Designing a minibinder for a hemerythrin domain-containing protein

Target, from a Betaproteobacteria bacterium: MAKAKAKRKPKTPDAIELLRKDHAAVKQAFKQFERAKYKDANAMREFVATICNDLTMHTKVEEEIFYPAVRAKIKDDDVMNEALVEHNSAKTLIAEIGKLQGDDPMLKPSVTVLAEYVQHHVREEEREIMPKAKRLKLDLAGLAEQMLRRKEELKGSI

Starting binder: QRPFTEREELLHDLVIAAYKQAKKYKVPPEHLAQFIDILFKLQGIEDKEAFLSHSKFREAVEKILQ

Predicted complex (target, then binder):
């Protein structure tokens, strides 16, 4: 019965809106990291771990669901390949950060560099992939449902 | 000397951010160097000496270290 009322759009965000929300959230998290006064080194380390976990979840969802759907239609393997290279670079930086204790003097430099790299990747994705994806007539609402379900699964295992 | 490519411009921004933070937090030089080596590998820059000797990079680093 709900499917018969095509005139009313649900307030559920589509796949691109979901990704933009994640991008805004991680940008805010990096700003908070830079400005926060931490109770101790452990509090700072836990906040960094939260950022890195959110990024890991975001990239997994993109790689498993969003990117394959876009790649199938976009006819631009170079832009999709570059996005995957940037994901692998971010994963390498996250892994390096994961080796650091909260009192390591390299922790803040490493997270600052990760933030710069992520902002570069986000800018490229929002400029080069998302406008093209909007023109591809993808089922963006269906992709959003898959992506949200996958995020819930990942929260249970990450 | 030729202008930086787009990949070299990104590397420059990342390395400069690392230098600024390393100065602020008094990172041991060998730890900073190891991290910078990772950044070079990620960007695939083969000629490190050409990058490190580039006037744009040298001037930016000198400004940070003063």
């Amino acid at each position: 019965m709900a499917k018969a009322k095509a005139k009313r759009k649900p307030k559920t965000p589509d796949a691109i809106e979901l990704l933009r929300k994640d991008h805004a959230a991680v940008k805010q998290a990096f700003k908070q990291f830079e400005r926060a006064k931490y109770k101790d080194a452990n509090a700072m380390r836990e906040f960094v771990a939260t950022i890195c976990n959110d990024l890991t979840m975001h990239t997994k969802v993109e790689e498993e669901i969003f990117y394959p759907a876009v790649r199938a239609k976009i006819k631009d393997d170079d832009v999709m390949n570059e996005a995957l290279v940037e994901h692998n670079s971010a994963k390498t930086l996250i892994a390096e950060i994961g080796k650091l204790q909260g009192d390591d003097p390299m922790l803040k430099p490493s997270v600052t560099v990760l933030a710069e790299y992520v902002q570069h990747h986000v800018r490229e994705e929002e400029r080069e992939i998302m406008p093209k994806a909007k023109r591809l007539k993808l089922d963006l609402a269906g992709l959003a449902e898959q992506m949200l379900r996958r995020k819930e699964e990942l929260k249970g295992s990450i | 000397q030729r202008p930086f490519t787009e990949r070299e411009e990104l590397l420059h921004d990342l390395v400069i951010a690392a230098y600024k933070q390393a100065k602020k937090y008094k990172v041991p030089p060998e730890h900073l160097a190891q991290f910078i080596d990772i950044l070079f590998k990620l960007q695939g820059i083969e000629d490190k000496e050409a990058f490190l000797s580039h006037s744009k990079f040298r001037e930016a680093v000198e400004k940070i270290l003063q």

Every structure and every verdict on binding here comes from computation, not experiment.

1. Problem: R7, in the binder's first helix, has no steady contact with the target. If we make R7K, do we lose predicted affinity? Solution: No, we gain it. K7 has no steady partner either, so the contacts do not explain the gain. This design becomes the parent sequence, on which further mutations are made.

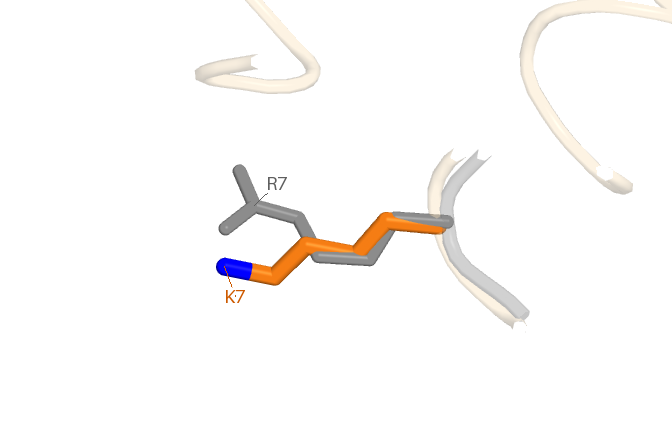
R7K, with the old side chain in gray and the new in orange; target residues, blue in the close-ups, are too distant to be drawn here. Throughout, dashed lines are the polar contacts of just the one model drawn; the text goes by what most predictions agree on, which may be fewer bonds.

2. Problem: Q43, in the binder's second helix, grazes target Y117. Suppose Q43F were introduced. What would happen to predicted binding? Solution: Probably little change at all. F43 rests against Y117, but pairing these aromatic rings seems to add little. The parent sequence stays.

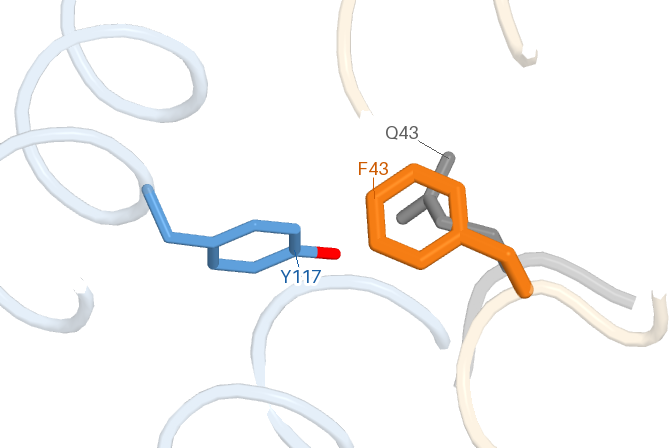
Q43F beside target Y117.

3. Problem: F35, in the binder's second helix, nestles among target L93, M106, S110 and V113. Could you tell me whether F35M tends to improve or spoil predicted binding? Solution: It tends to spoil it, and badly. No reliable bound arrangement emerges. Methionine is hydrophobic too, but its flexible chain probably cannot replace a broad, rigid ring on this largely nonpolar patch.

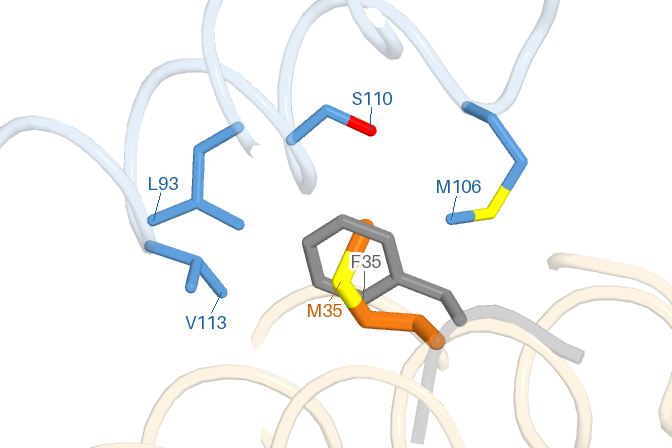
F35M with target L93, M106, S110 and V113.

4. Problem: L42, in the binder's second helix, lies against target S89, T92 and L93. Is the L42F variant predicted to bind worse than the parent sequence? Solution: Yes, far worse. The binder can no longer be placed with confidence. The space along this target helix may accommodate leucine but not a bulkier ring.

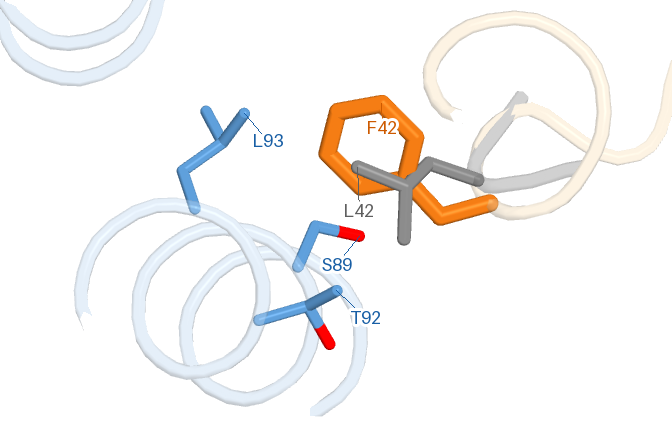
L42F with target S89, T92 and L93.

5. Problem: V27, in the loop after the binder's first helix, touches target P105 and M106. Assuming V27G were built, would it beat the parent sequence in predicted binding? Solution: Probably not; it would fall far short. The modelled complex becomes uncertain. Glycine offers no side chain to those nonpolar residues and may also loosen the loop.

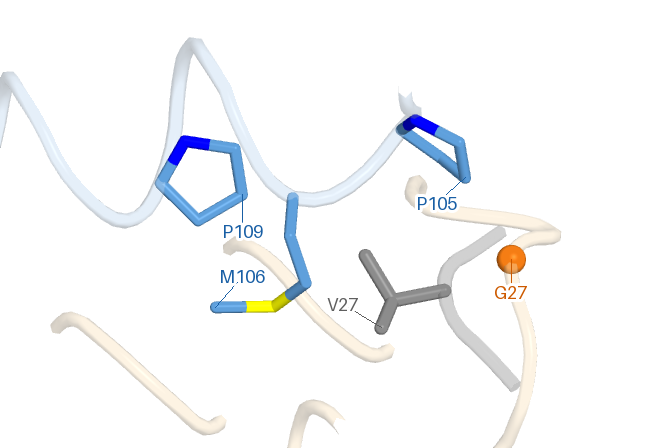
V27G overlaid on the parent sequence's pose, with target P105, M106 and P109.

6. Problem: L32, in the binder's second helix, only brushes target M106. If we make L32D, do we lose predicted affinity? Solution: Yes, it falls sharply, and no convincing binding mode remains. So light a contact hardly explains the loss. Aspartate may place a charge in greasy surroundings or unsettle the binder's own fold.

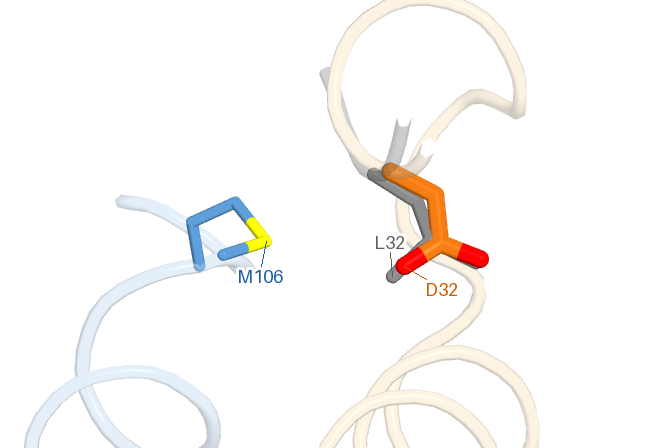
L32D overlaid on the parent sequence's pose, with target M106.

7. Problem: Binder F35 spans target L93, M106, S110 and V113. Suppose F35V were introduced. What would happen to predicted binding? Solution: It would probably weaken greatly. The binder's placement is again doubtful. Valine is likely too short to cover the surface that the ring reaches.

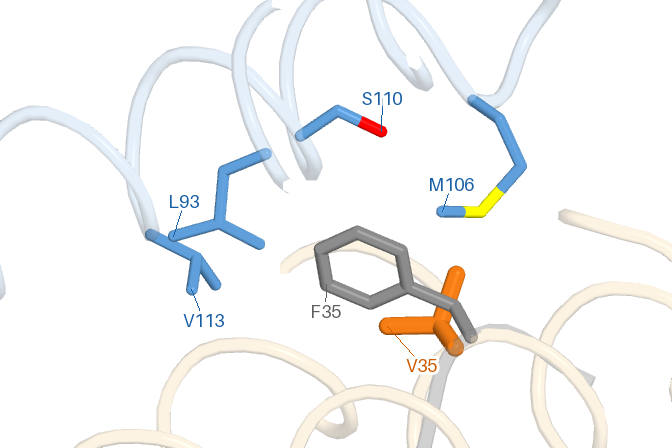
F35V overlaid on the parent sequence's pose, with target L93, M106, S110 and V113.

8. Problem: Consider binder F35 and the same four target neighbors. Does F35I tend to improve or spoil predicted binding? Solution: It tends to spoil it severely, leaving no trustworthy model of the complex. With methionine, valine and isoleucine all falling short, the site appears to need phenylalanine's size and flat shape as well as its hydrophobicity.

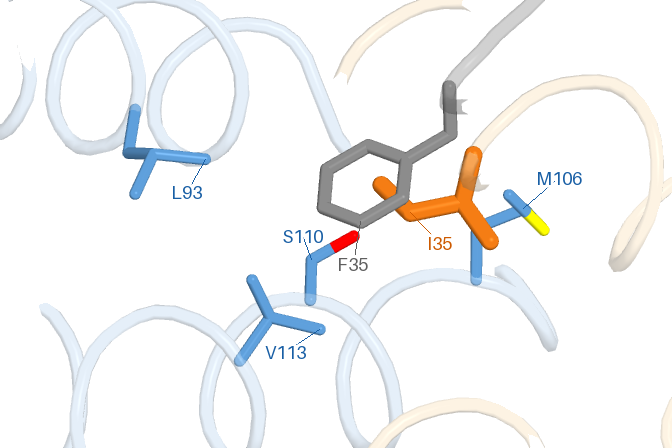
F35I with target L93, M106, S110 and V113.

9. Problem: I38, in the binder's second helix, leans on target E96. Is the I38L variant predicted to bind worse than the parent sequence? Solution: No, it is better. L38 keeps the E96 contact, and elsewhere binder K7 gains a salt bridge with target E82. Leucine suits helices better than isoleucine and may let the binder settle a little differently. The parent sequence now carries R7K/I38L.

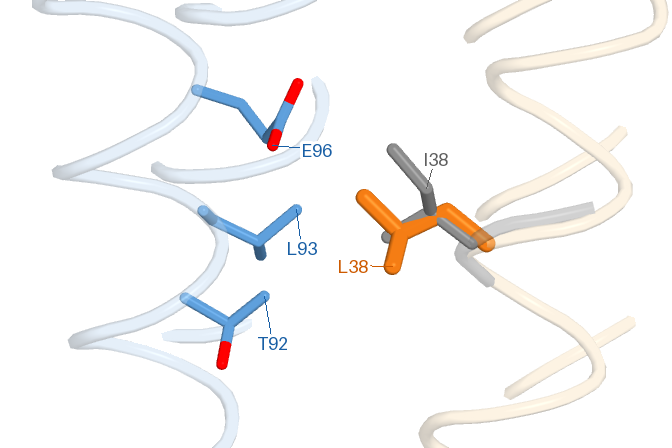
I38L with target T92, L93 and E96.

10. Problem: Y25, late in the binder's first helix, rests on target K108 and P109. Assuming Y25E were built, would it beat the parent sequence in predicted binding? Solution: Most likely, yes. E25 keeps both contacts and also reaches target P105. Its negative charge may suit the positive K108, although no salt bridge is seen. Y25E joins the parent sequence.

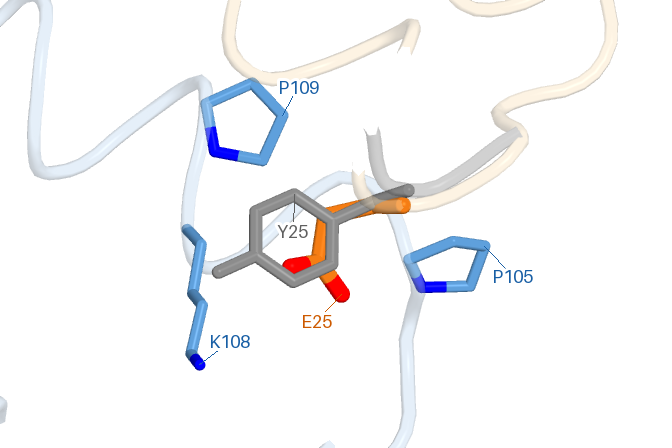
Y25E with target P105, K108 and P109.

11. Problem: K56, in the binder's fourth helix, makes no lasting contact with the target. If we make K56R, do we lose predicted affinity? Solution: No, it is kept. R56 retains the positive charge and also stays clear of the target, which probably explains the tie. The parent sequence keeps K56.

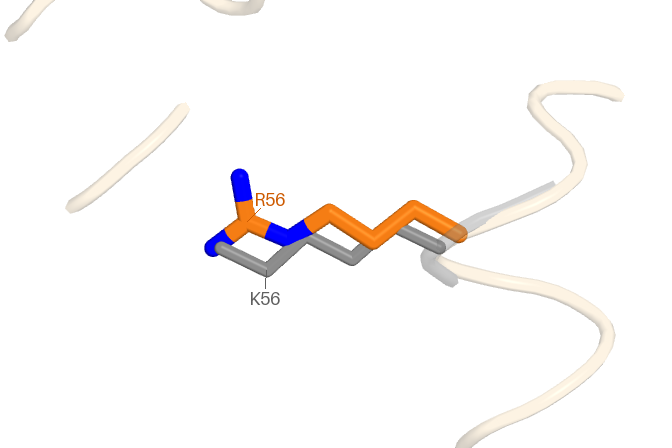
K56R, with no target residue near enough to draw.

12. Problem: V61, also in the binder's fourth helix, lacks a steady target partner. Suppose V61I were introduced. What would happen to predicted binding? Solution: Probably very little. I61 finds no partner either, so its extra carbon seems to offer the interface nothing. V61 stays.

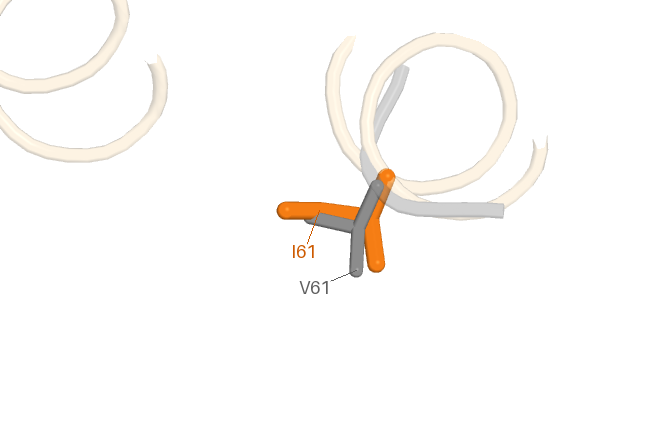
V61I, with no target residue close enough to show.

13. Problem: L14, in the binder's first helix, sits against target V113, E116 and Y117. Could you tell me whether L14N tends to improve or spoil predicted binding? Solution: It tends to spoil it. N14 still meets V113 and Y117 but loses E116, and binder L10 slips off Y117. A polar amide is probably a poor match for the valine and the tyrosine ring. L14 is retained.

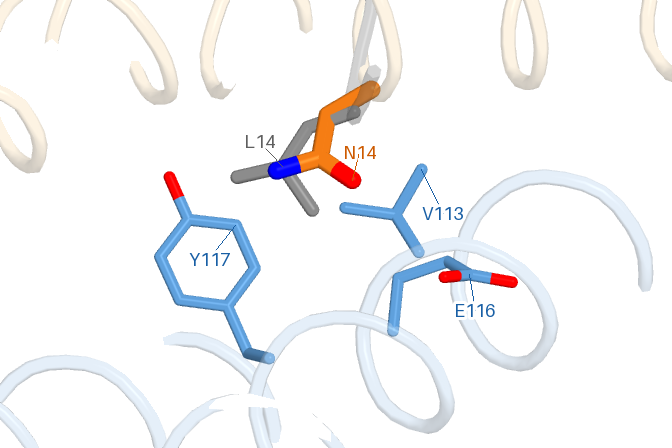
L14N with target V113, E116 and Y117.

14. Problem: A17, in the binder's first helix, lightly touches target T112 and E116. Is the A17L variant predicted to bind worse than the parent sequence? Solution: No, it is about equivalent. L17 makes fuller contact with both, but covering these polar residues with a greasy side chain may bring little reward. The mutation is not carried forward.

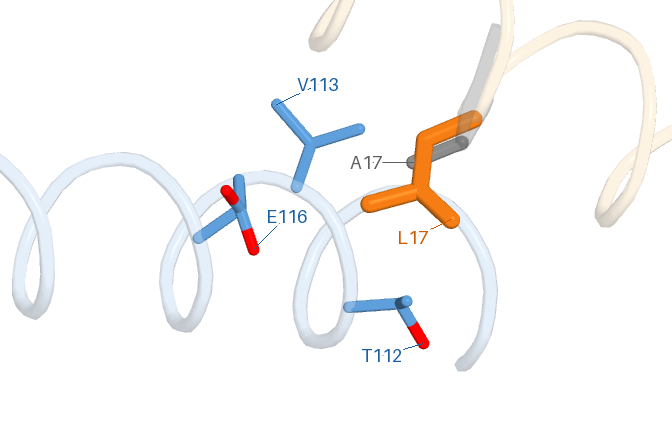
A17L with target T112, V113 and E116.

15. Problem: Q21, in the binder's first helix, lies on target P109 and T112. Assuming Q21E were built, would it beat the parent sequence in predicted binding? Solution: Probably not; they'd be even. E21 has nearly the same shape and the same neighbors, suggesting that fit matters more here than charge. Q21 stays.

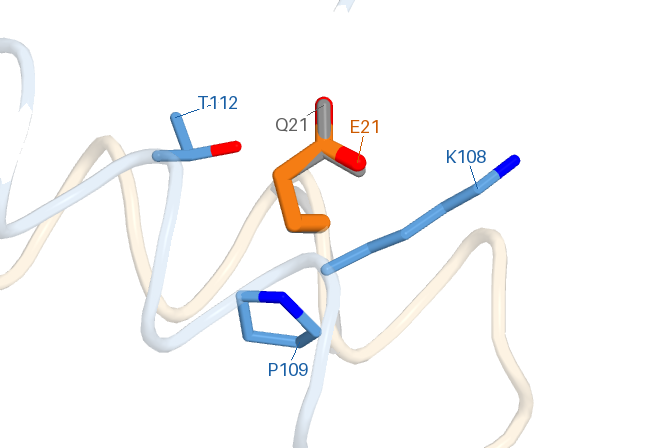
Q21E with target K108, P109 and T112.

16. Problem: Binder L14 contacts target V113, E116 and Y117. If we make L14M, do we lose predicted affinity? Solution: No, it is kept. M14 holds V113 and Y117 but gives up E116, while binder D13 comes close to that similarly charged target residue. Asparagine also lost E116 yet fared worse, so nonpolar character is probably what counts at this position. The parent sequence is unchanged.

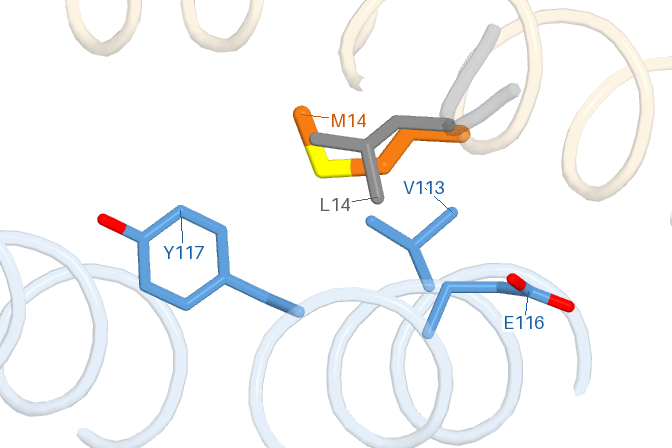
L14M with target V113, E116 and Y117.

17. Problem: Binder Q43 makes only glancing contact with target Y117. Suppose Q43M were introduced. What would happen to predicted binding? Solution: Probably little change. M43 settles against Y117, as phenylalanine did, so extra nonpolar contact from this position seems to be worth little. Q43 remains.

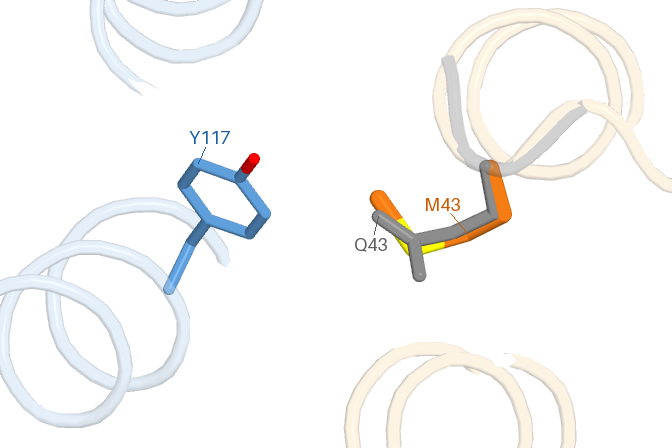
Q43M beside target Y117.

The best design overall is R7K/Y25E/I38L, which has a confidently modelled interface and is predicted to bind far better than the starting binder.

Final binder: QRPFTEKEELLHDLVIAAYKQAKKEKVPPEHLAQFIDLLFKLQGIEDKEAFLSHSKFREAVEKILQ

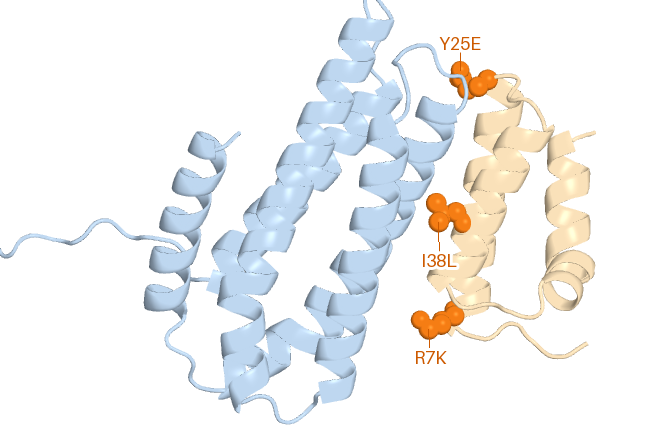
The final complex, with the target in pale blue, the binder in pale orange and the side chains that differ from the start as orange spheres.

What does this target want from a binder? The predictions favor a hydrophobic core with closely fitting shapes: phenylalanine at binder position 35 over target L93, M106, S110 and V113, leucine at 42 against target S89, T92 and L93, and leucine or methionine at 14 against target V113 and Y117. They also favor keeping binder V27 and L32 near target M106. Binder L10, on target Y117 and H120, and binder L39, on target V113, extend this surface, though neither was varied.

Around that core, the predictions favor binder K7, which pairs with target E82 in the final model, binder E25 beside target P105, K108 and P109, and binder L38 against target T92 and E96. Binder position 21 accepts glutamine or glutamate, and the mutations tried at 17, 43, 56 and 61 make little predicted difference. The models argue against a smaller aliphatic side chain or methionine at binder position 35, a bulky ring at 42, glycine at 27, aspartate at 32 and asparagine at 14.